# Matching a Mixed Charged and Greasy Surface: Helix Substitutions in a Minibinder

## The chemical problem

Some protein surfaces offer a binder one dominant feature, such as a greasy pocket or a strongly charged patch. This one offers several at once. The target is a bacterial DUF4911 domain-containing protein, and the site combines exposed strands with neighboring loops and a little helix. Hydrophobic side chains lie beside acidic and basic ones, tyrosines line one edge, and some backbone groups are open to hydrogen bonding. A binder must therefore place the right character at each point, not simply more grease or more charge.

The binder is a 90-residue helical minibinder. All structures and binding effects described here were computed, not measured in a laboratory.

Target sequence: MRMDTITYRGIVDGSQIGYLNSIIDSYDGIAAVRTMDGPAGVIELWIAPEFEELVNTIIRDIADEIGLQSYYKASSRLSD

Starting binder sequence: MDFEKAIEELKSLENKSPKTQAEILLEIMEEALEAGKGSDYVDEIFDILMKVYEKAKNSGDEEALEILKRVIKAVKKALIEMYERALRRQ

Co-folded model of the target and the binder:
């Protein structure tokens, strides 16, 4: 498990969070999905730095399936 | 409202009850949205919101949790607006 990660924040369809988790977990160790509020679909992705581009490609590829409404890179205190 | 000062004061209250912190979070977020500045502060608010939400859950503070649900709705609105504006600039 990596200690330094890149954080993205997003809004998805809350009913699709399980699907999103399944997709991300299938790629051994690239990111973790954290749910702030399931019903509202508010989530974070804690992404291993070397996999940032891959994860963003996956998110774009499944954006319609997960009902993506917002997705942006959060500020990082440690890597700046 | 001086949002930077209000957020800094909220950070100094980290030892206060989750309900008190939730009430302040809600005020800041709602006023920022009304002023059209929700996206300016949402990252800092999000960080504080995560900490306060965990405190409220761990202590079983149902009043704080109800207030925090309203904060989450305001944060969601700000995040959606921020994303939509970013898409329009491309």
């Amino acid at each position: 498990m990596r200690m330094d990660t890149i954080t993205y924040r997003g809004i998805v369809d809350g009913s699709q969070i399980g699907y999103l988790n399944s997709i991300i977990d299938s790629y051994d160790g690239i990111a973790a999905v954290r749910t702030m509020d399931g019903p509202a679909g508010v989530i974070e992705l804690w992404i291993a730095p070397e996999f940032e581009e891959l994860v963003n490609t996956i998110i774009r590829d499944i954006a319609d399936e997960i009902g993506l409404q917002s997705y942006y890179k959060a500020s990082s205190r440690l890597s700046d | 409202m001086d949002f930077e000062k209000a957020i800094e004061e909220l950070k100094s209250l980290e030892n206060k009850s989750p309900k008190t912190q939730a009430e302040i979070l809600l005020e800041i977020m709602e006023e920022a949205l009304e002023a059209g500045k929700g996206s300016d502060y949402v990252d800092e608010i999000f960080d504080i919101l995560m900490k306060v939400y965990e405190k409220a859950k761990n202590s079983g503070d149902e009043e704080a949790l109800e207030i925090l649900k309203r904060v989450i709705k305001a944060v969601k609105k700000a995040l959606i607006e921020m994303y939509e504006r970013a898409l329009r600039r491309q």

On the target, Arg9, Gly10 and Ile11 lie on one strand, Met36 and Asp37 on another, Val42 and Glu44 on a third, and Ser70, Tyr71 and Tyr72 on a fourth. Ala40 is helical, while Ala74, Ser75 and Arg77 belong to loops. The binder meets them with its third and fourth helices. In each case below, a variant was compared with the baseline, meaning the best design up to that point.

## I72L

The first variant carried I72L, on the binder's fourth helix. It was predicted to bind worse than the starting design, which remained the baseline. Ile72 had rested against the target's Asp37, but the model gave no trustworthy placement for Leu72. Leucine and isoleucine are equally greasy and similar in size, so the contacts do not explain the loss.

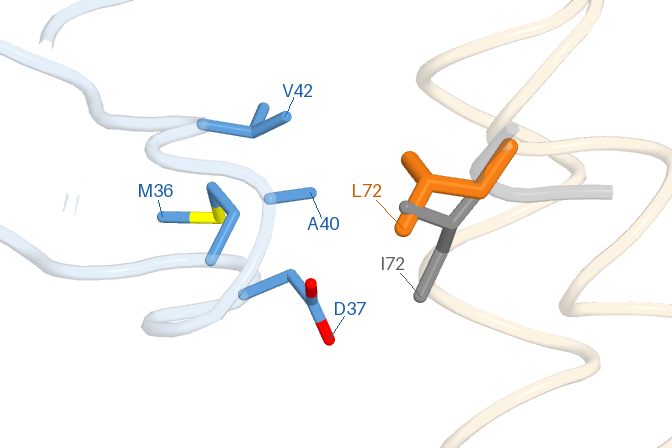
Close-up of I72L, with the old side chain gray, the new one orange and the target's Met36, Asp37, Ala40 and Val42 blue. Only one of the repeated predictions is pictured each time, with dashes for its possible hydrogen bonds; some don't hold up in repeat predictions, and the text doesn't count them.

## F46Y + I80A

This variant joined F46Y on helix 3 to I80A on helix 4. Predicted binding was reduced, and the baseline stood. Phe46 had covered the target's Arg9, Met36, Val42 and Glu44, while Ile80 had touched Ile11 and Gln69. Neither replacement could be placed reliably. Tyrosine adds a polar hydroxyl and alanine removes greasy surface, so either change may have contributed; the pair cannot be separated.

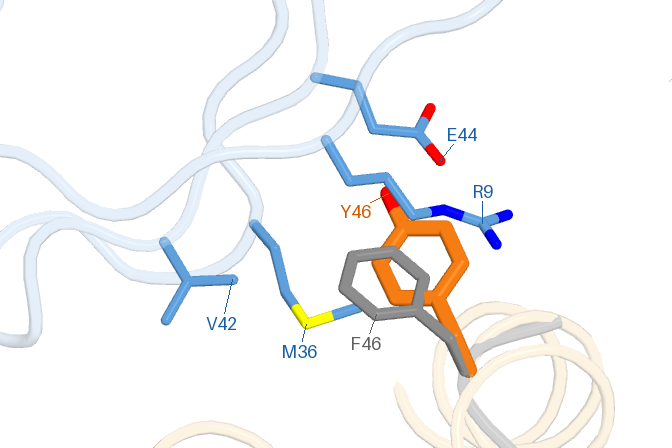
Close-up of F46Y, laid onto the earlier design's pose, with the target's Arg9, Met36, Val42 and Glu44.

## Y83R

Y83R changed a residue near the end of helix 4. The variant was inferior to the baseline by the score. Tyr83 had lain against the target's Gln69, Ser70 and Tyr71; the position of Arg83 was uncertain. The substitution exchanged an aromatic ring for a flexible, positively charged chain, which probably suits this tyrosine-bearing edge less well.

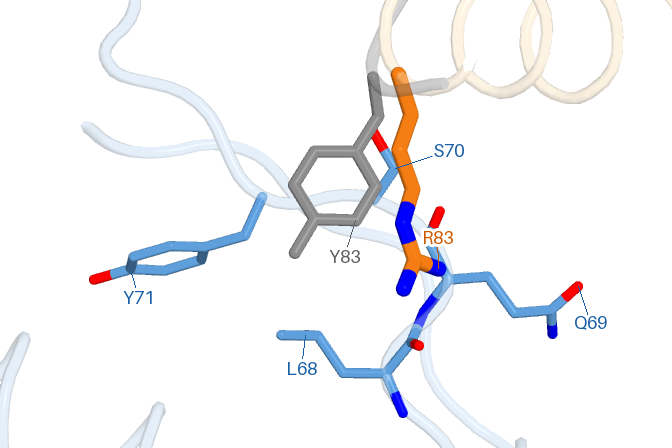
Close-up of Y83R, laid onto the earlier design's pose, with the target's Leu68, Gln69, Ser70 and Tyr71.

## Y83L

At the same position, Y83L replaced the tyrosine with a greasy side chain that has no ring. This variant too was predicted to bind worse, leaving the baseline as it was. The model again offered no dependable contacts for the new residue. Since leucine is uncharged, added charge cannot be the whole story at position 83. Loss of the aromatic ring is common to both substitutions and is a plausible reason.

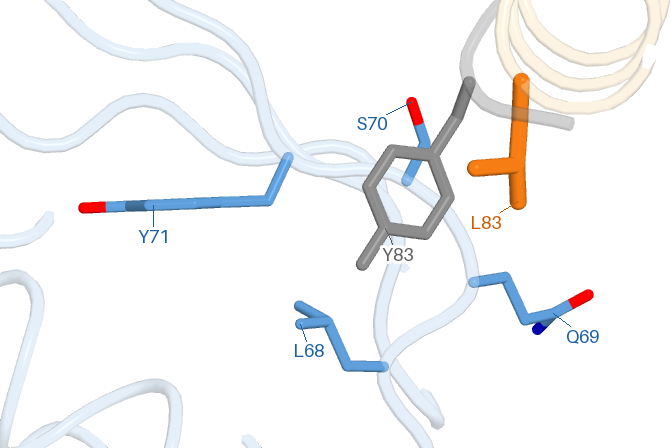
Close-up of Y83L, laid onto the earlier design's pose, with the target's Leu68, Gln69, Ser70 and Tyr71.

## I72F + L79N

Two helix 4 substitutions came together here, I72F and L79N. The variant was expected to hurt binding, and neither change was kept. Ile72 had touched Asp37. Leu79 had covered Ile11 and Tyr72 on the target, while its backbone hydrogen-bonded to Ser70. Both new side chains lacked a reliable placement. Polar asparagine is a poor match for a greasy contact with Ile11, which may account for part of the loss, but I72F may also have contributed.

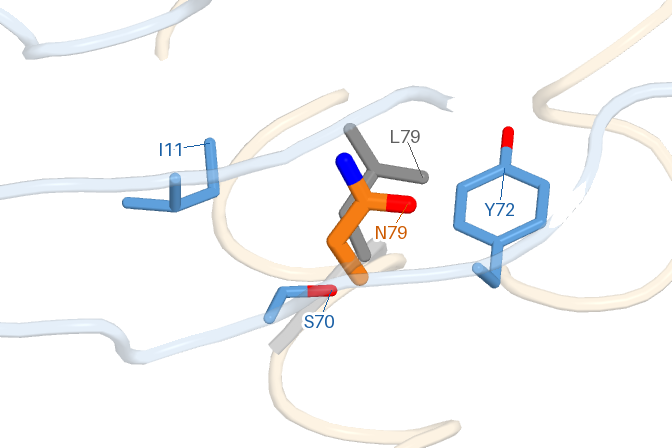
Close-up of L79N, laid onto the earlier design's pose, with the target's Ile11, Ser70 and Tyr72.

## E4K + Y53K

E4K on helix 1 was paired with Y53K on helix 3. Predicted binding was improved, so both substitutions entered the baseline. Tyr53 had made only marginal contact with the target's Met36 and Asp37. Lys53 formed a salt bridge with Asp37 and its side chain hydrogen-bonded to the backbone of Met36, although Leu49 lost its contact with Met36. The pairing of opposite charges at Asp37 is a likely benefit. Residue 4 had no steady target contact before or after, but its share was not tested separately.

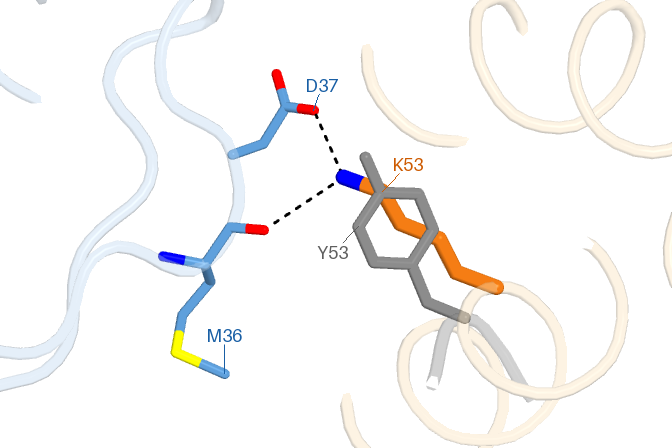
Close-up of Y53K, with the target's Met36 and Asp37.

## F46R + L79S

This variant combined F46R and L79S, on helices 3 and 4. It was predicted to bind far worse than the baseline, which was retained. Phe46 had covered Arg9, Met36, Val42 and Glu44, and Leu79 had covered Ile11 and Tyr72. The new residues had no well-defined positions. Arginine brings positive charge near the target's own Arg9, and serine is small and polar where leucine had been greasy. Both are plausible faults, with no way to apportion the loss.

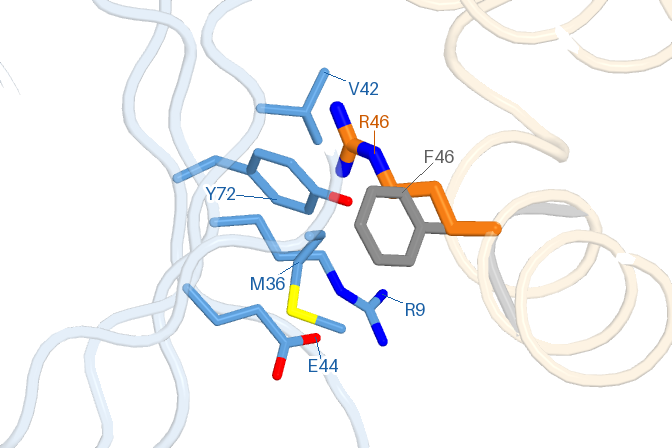
Close-up of F46R, laid onto the earlier design's pose, with the target's Arg9, Met36, Val42, Glu44 and Tyr72.

## D43L + K51W

On helix 3, D43L was joined by K51W. The variant was inferior by a wide margin in the score, and the baseline was unchanged. Asp43 had formed a salt bridge with the target's Arg9, hydrogen bonds to Tyr72 and the backbone of Ser75, and a packing contact with Tyr72. Leucine can supply neither the charge nor the side-chain hydrogen bonds, a probable reason for the loss. Lys51 had no steady target contact, yet the effect of tryptophan there remains unknown, as neither new residue was placed with confidence.

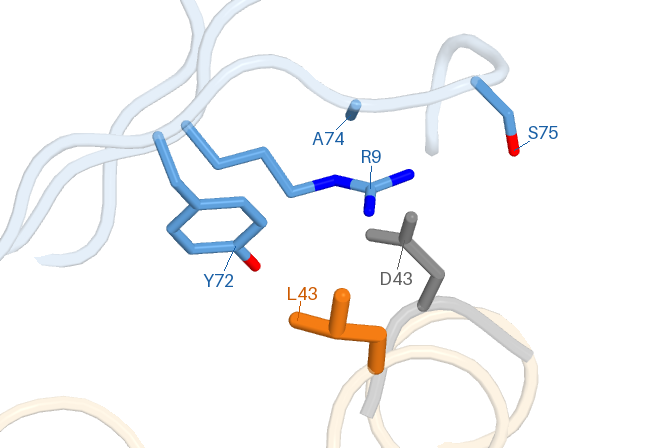
Close-up of D43L, with the target's Arg9, Tyr72, Ala74 and Ser75.

## L79Y

L79Y was tested alone on helix 4. It was expected to hurt binding badly, so Leu79 stayed. That leucine had lain against Ile11 and Tyr72, with its backbone hydrogen-bonded to Ser70. No dependable arrangement emerged for Tyr79. Its large, rigid ring may be too bulky for this spot, even though the target offers a tyrosine nearby.

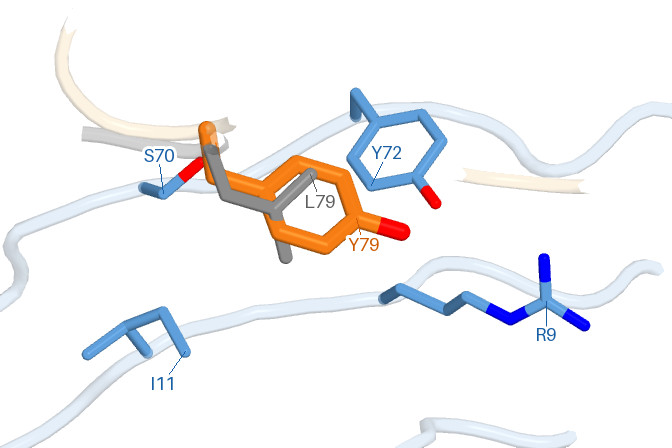
Close-up of L79Y, laid onto the earlier design's pose, with the target's Arg9, Ile11, Ser70 and Tyr72.

## F46L + K76E

F46L on helix 3 was combined with K76E on helix 4. Predicted binding was greatly reduced, and the baseline held. Phe46 had covered Arg9, Met36, Val42 and Glu44. Lys76 had rested on Ile11 and Ala40, its side chain hydrogen-bonding to the backbone of Ala40. Neither replacement settled into a credible position. Leucine lacks the aromatic ring and glutamate reverses the lysine's charge; the two effects cannot be told apart.

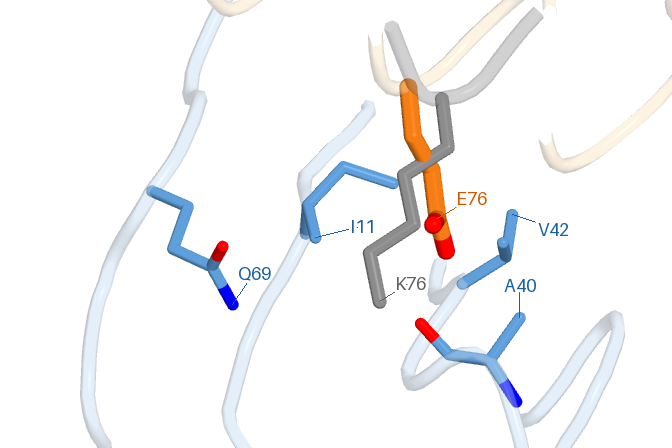
Close-up of K76E, laid onto the earlier design's pose, with the target's Ile11, Ala40, Val42 and Gln69.

## L79M

L79M, another single substitution at position 79, was predicted to bind far better than the baseline and was carried forward. Met79 kept the contacts with Ile11 and Tyr72 and the backbone hydrogen bond to Ser70, and also reached the target's Arg9 and Gly10. Nearby, the backbone of Asp43 gained a hydrogen bond to Arg9. Methionine is greasy like leucine but longer and more flexible, which probably let it cover more of the strand.

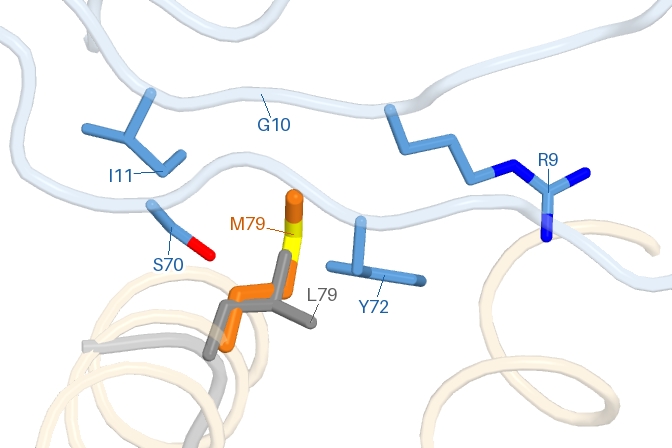
Close-up of L79M, with the target's Arg9, Gly10, Ile11, Ser70 and Tyr72.

## M50W

M50W placed a large aromatic side chain on helix 3. Predicted binding was essentially unchanged, and Met50 was kept. Met50 had touched only the target's Met36, whereas Trp50 spread over Arg34, Thr35, Met36 and Glu44. Leu49 and Lys76 also gained contacts, with Met36 and Val42. Against this, Ile80 lost Gln69, and the binder's Asp47 came close to Glu44, which has the same charge. That repulsion may have offset some of the gain.

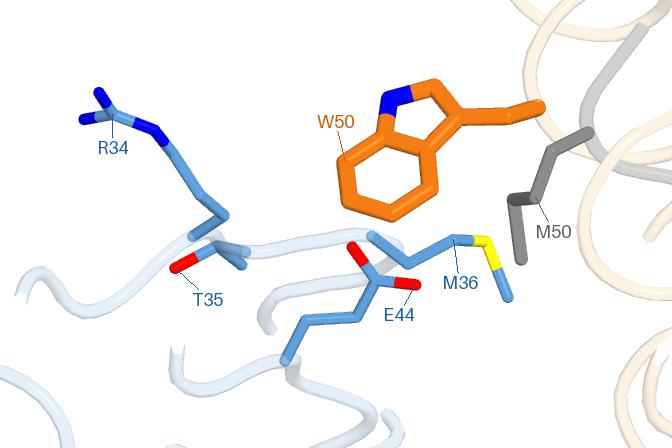
Close-up of M50W, with the target's Arg34, Thr35, Met36 and Glu44.

## K51F + K53G

This variant paired K51F with K53G on helix 3. It was predicted to bind worse, so both lysines remained. Gly53 lost the salt bridge with Asp37 and the hydrogen bond to the backbone of Met36. Phe51, like Lys51, had no steady target contact. Leu49 regained Met36 and Met79 reached Val42, but the overall prediction still fell. Loss of Lys53's charge pairing is a reasonable explanation, though K51F may have played a part.

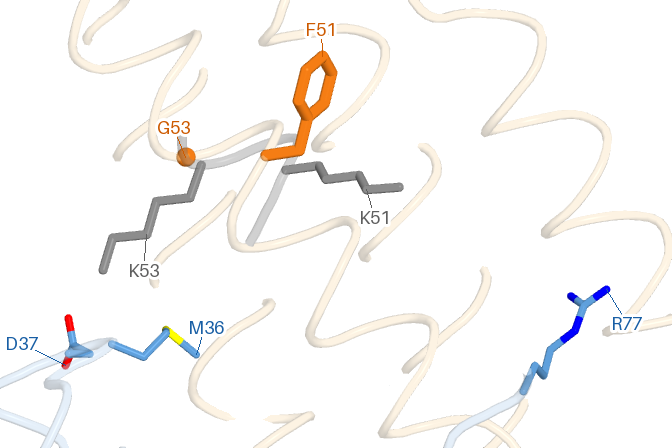
Close-up of K51F and K53G, with the target's Met36, Asp37 and Arg77.

## K73E

K73E reversed a charge on helix 4. The variant was superior to the baseline by the score, and Glu73 was carried forward. Neither Lys73 nor Glu73 made steady contact with the target. Elsewhere, Lys76 and Met79 gained contact with Val42, while Ile80 lost Gln69. These shifts accompanied the improvement, but the contacts do not show how the substitution caused it.

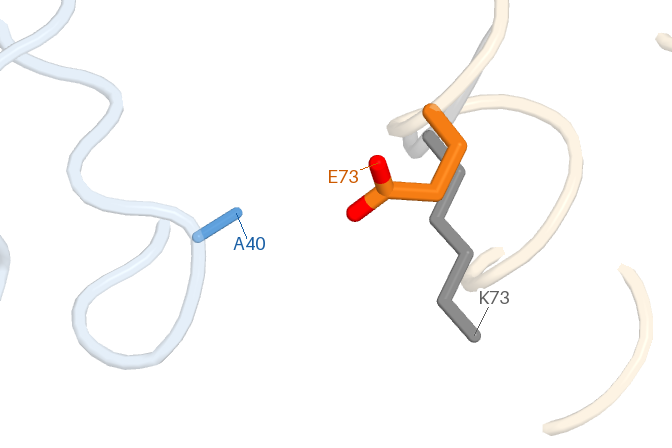
Close-up of K73E, with the target's Ala40.

## D47Y + M79S

D47Y on helix 3 was joined by M79S on helix 4. The variant was predicted to bind far worse, and the baseline kept both original residues. Asp47 had formed salt bridges with the target's Arg9 and Arg77. Met79 had covered Arg9, Gly10, Ile11, Val42 and Tyr72, its backbone hydrogen-bonded to Ser70. The replacements could not be placed securely. Tyrosine lacks aspartate's negative charge, and serine lacks methionine's greasy reach; both losses may matter, in unknown proportion.

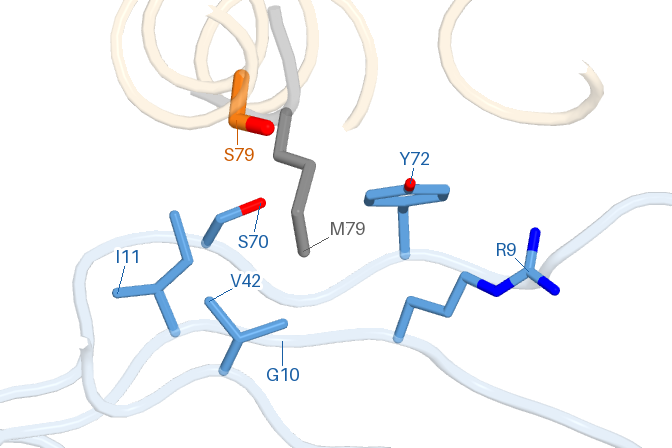
Close-up of M79S, laid onto the earlier design's pose, with the target's Arg9, Gly10, Ile11, Val42, Ser70 and Tyr72.

## K76A

K76A shortened a helix 4 side chain. On its own, it was expected to hurt binding, and Lys76 was retained. Lys76 had touched Ile11 and Val42 and hydrogen-bonded through its side chain to the backbone of Ala40. Ala76 kept only a faint contact with Ile11. New contacts from Asp43 to Tyr72 and from Ile80 to Gln69 did not rescue the prediction. Alanine is too short and nonpolar to replace lysine's reach and hydrogen bond, the likely source of the loss.

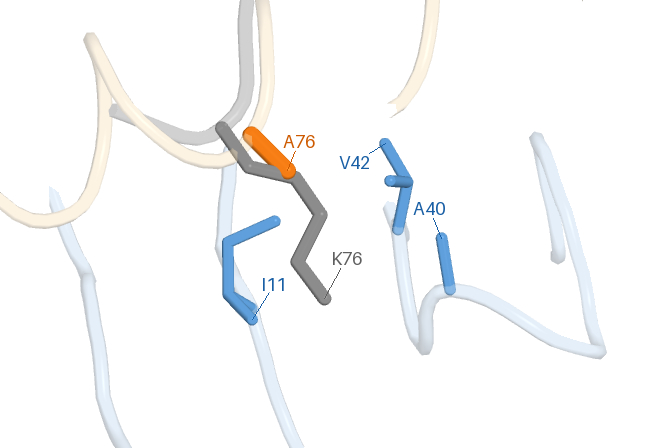
Close-up of K76A, with the target's Ile11, Ala40 and Val42.

## D43S + F46Q

Two helix 3 substitutions, D43S and F46Q, were combined. Predicted binding was sharply reduced, and neither was adopted. Asp43 had held Arg9 through a salt bridge and a backbone hydrogen bond, with further hydrogen bonds to Tyr72 and Ser75 and contact with Ala74. Phe46 had covered Arg9, Met36, Val42 and Glu44. The model could not fix the new side chains in place. Serine has no charge to pair with Arg9, and glutamine is polar where phenylalanine was greasy; either or both could underlie the loss.

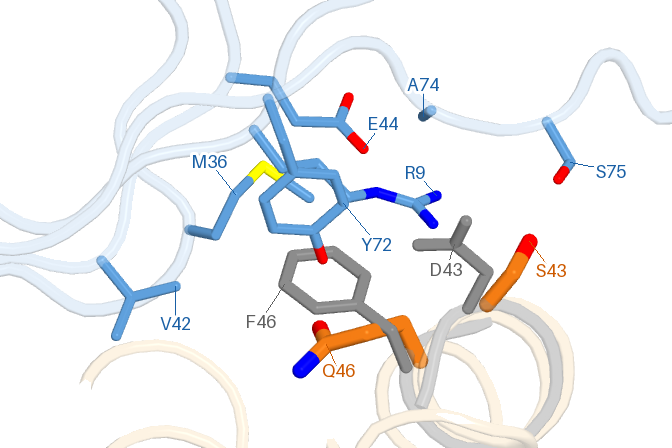
Close-up of D43S and F46Q, laid onto the earlier design's pose, with the target's Arg9, Met36, Val42, Glu44, Tyr72, Ala74 and Ser75.

## L25I + M82A

L25I on helix 2 accompanied M82A on helix 4. The variant was predicted to bind better than the baseline, and both substitutions were adopted. Residue 25 made no steady target contact in either form. Ala82 still touched Tyr72 despite being smaller than methionine, and Leu49 regained Met36. The contacts do not settle which substitution helped, or why.

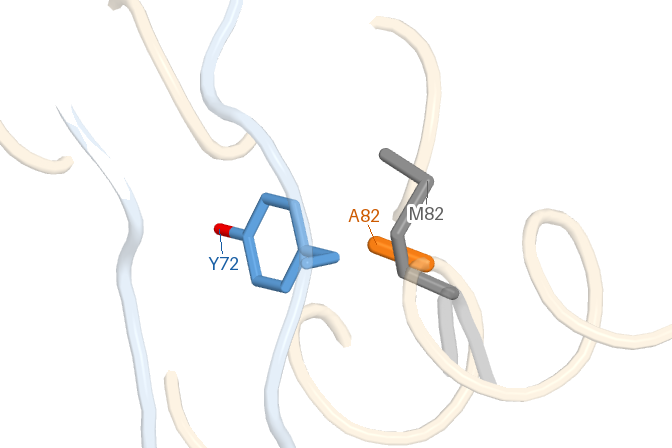
Close-up of M82A, with the target's Tyr72.

## The final design

This last variant was the best overall. Relative to the start it carried E4K + L25I + Y53K + K73E + L79M + M82A, and it was predicted to bind far better, with a confidently modelled interface.

Final binder sequence: MDFKKAIEELKSLENKSPKTQAEIILEIMEEALEAGKGSDYVDEIFDILMKVKEKAKNSGDEEALEILKRVIEAVKKAMIEAYERALRRQ

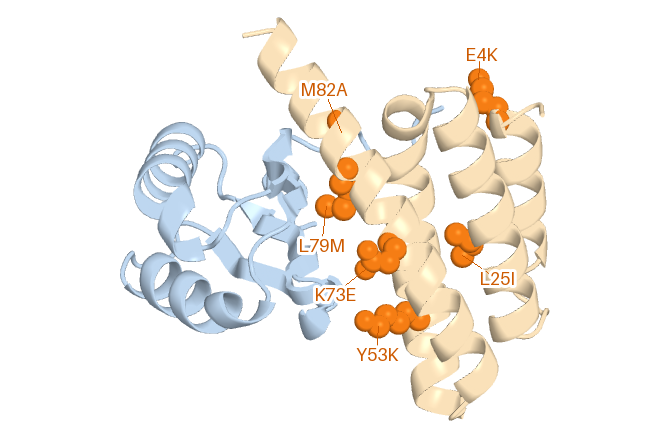
The whole final complex, with the target pale blue, the binder pale orange and the side chains that differ from the start shown as orange spheres.

## What this target wants from a binder

The predictions favor a helical surface whose character changes from point to point. Facing the target's Arg9, they favor acidic side chains at binder positions 43 and 47. Asp43 also hydrogen-bonds to Tyr72 and Ser75. Every variant that replaced either aspartate fared far worse, though always alongside a second substitution.

Between these aspartates, position 46 appears to want phenylalanine, which covers Arg9, Met36, Val42 and Glu44. Tyrosine, leucine, arginine and glutamine all appeared in weaker predicted variants, but never alone.

Position 79 gives the clearest lesson, because two substitutions were tested singly: a long, flexible methionine was strongly favored over leucine, and a bulky tyrosine strongly disfavored. Small or polar replacements there also coincided with losses, in combination with other changes.

Lysine is favored at position 76, where it reaches Ala40's backbone; alanine alone was worse. At position 53, lysine can pair with Asp37, although both tests there included a second substitution. Position 83 favors tyrosine beside Gln69, Ser70 and Tyr71, since arginine and leucine each lost when tested alone. Isoleucine is favored at position 72, for reasons the contacts leave open.

Two cautions follow. More contact is not necessarily better: tryptophan at position 50 touched more of the target without a predicted gain. Nor are contacts the whole account, as glutamate at position 73 was favored without touching the target. The predictions advise against removing the acidic partners of Arg9, placing polar groups over the greasy strand residues, or forcing a bulky ring into position 79.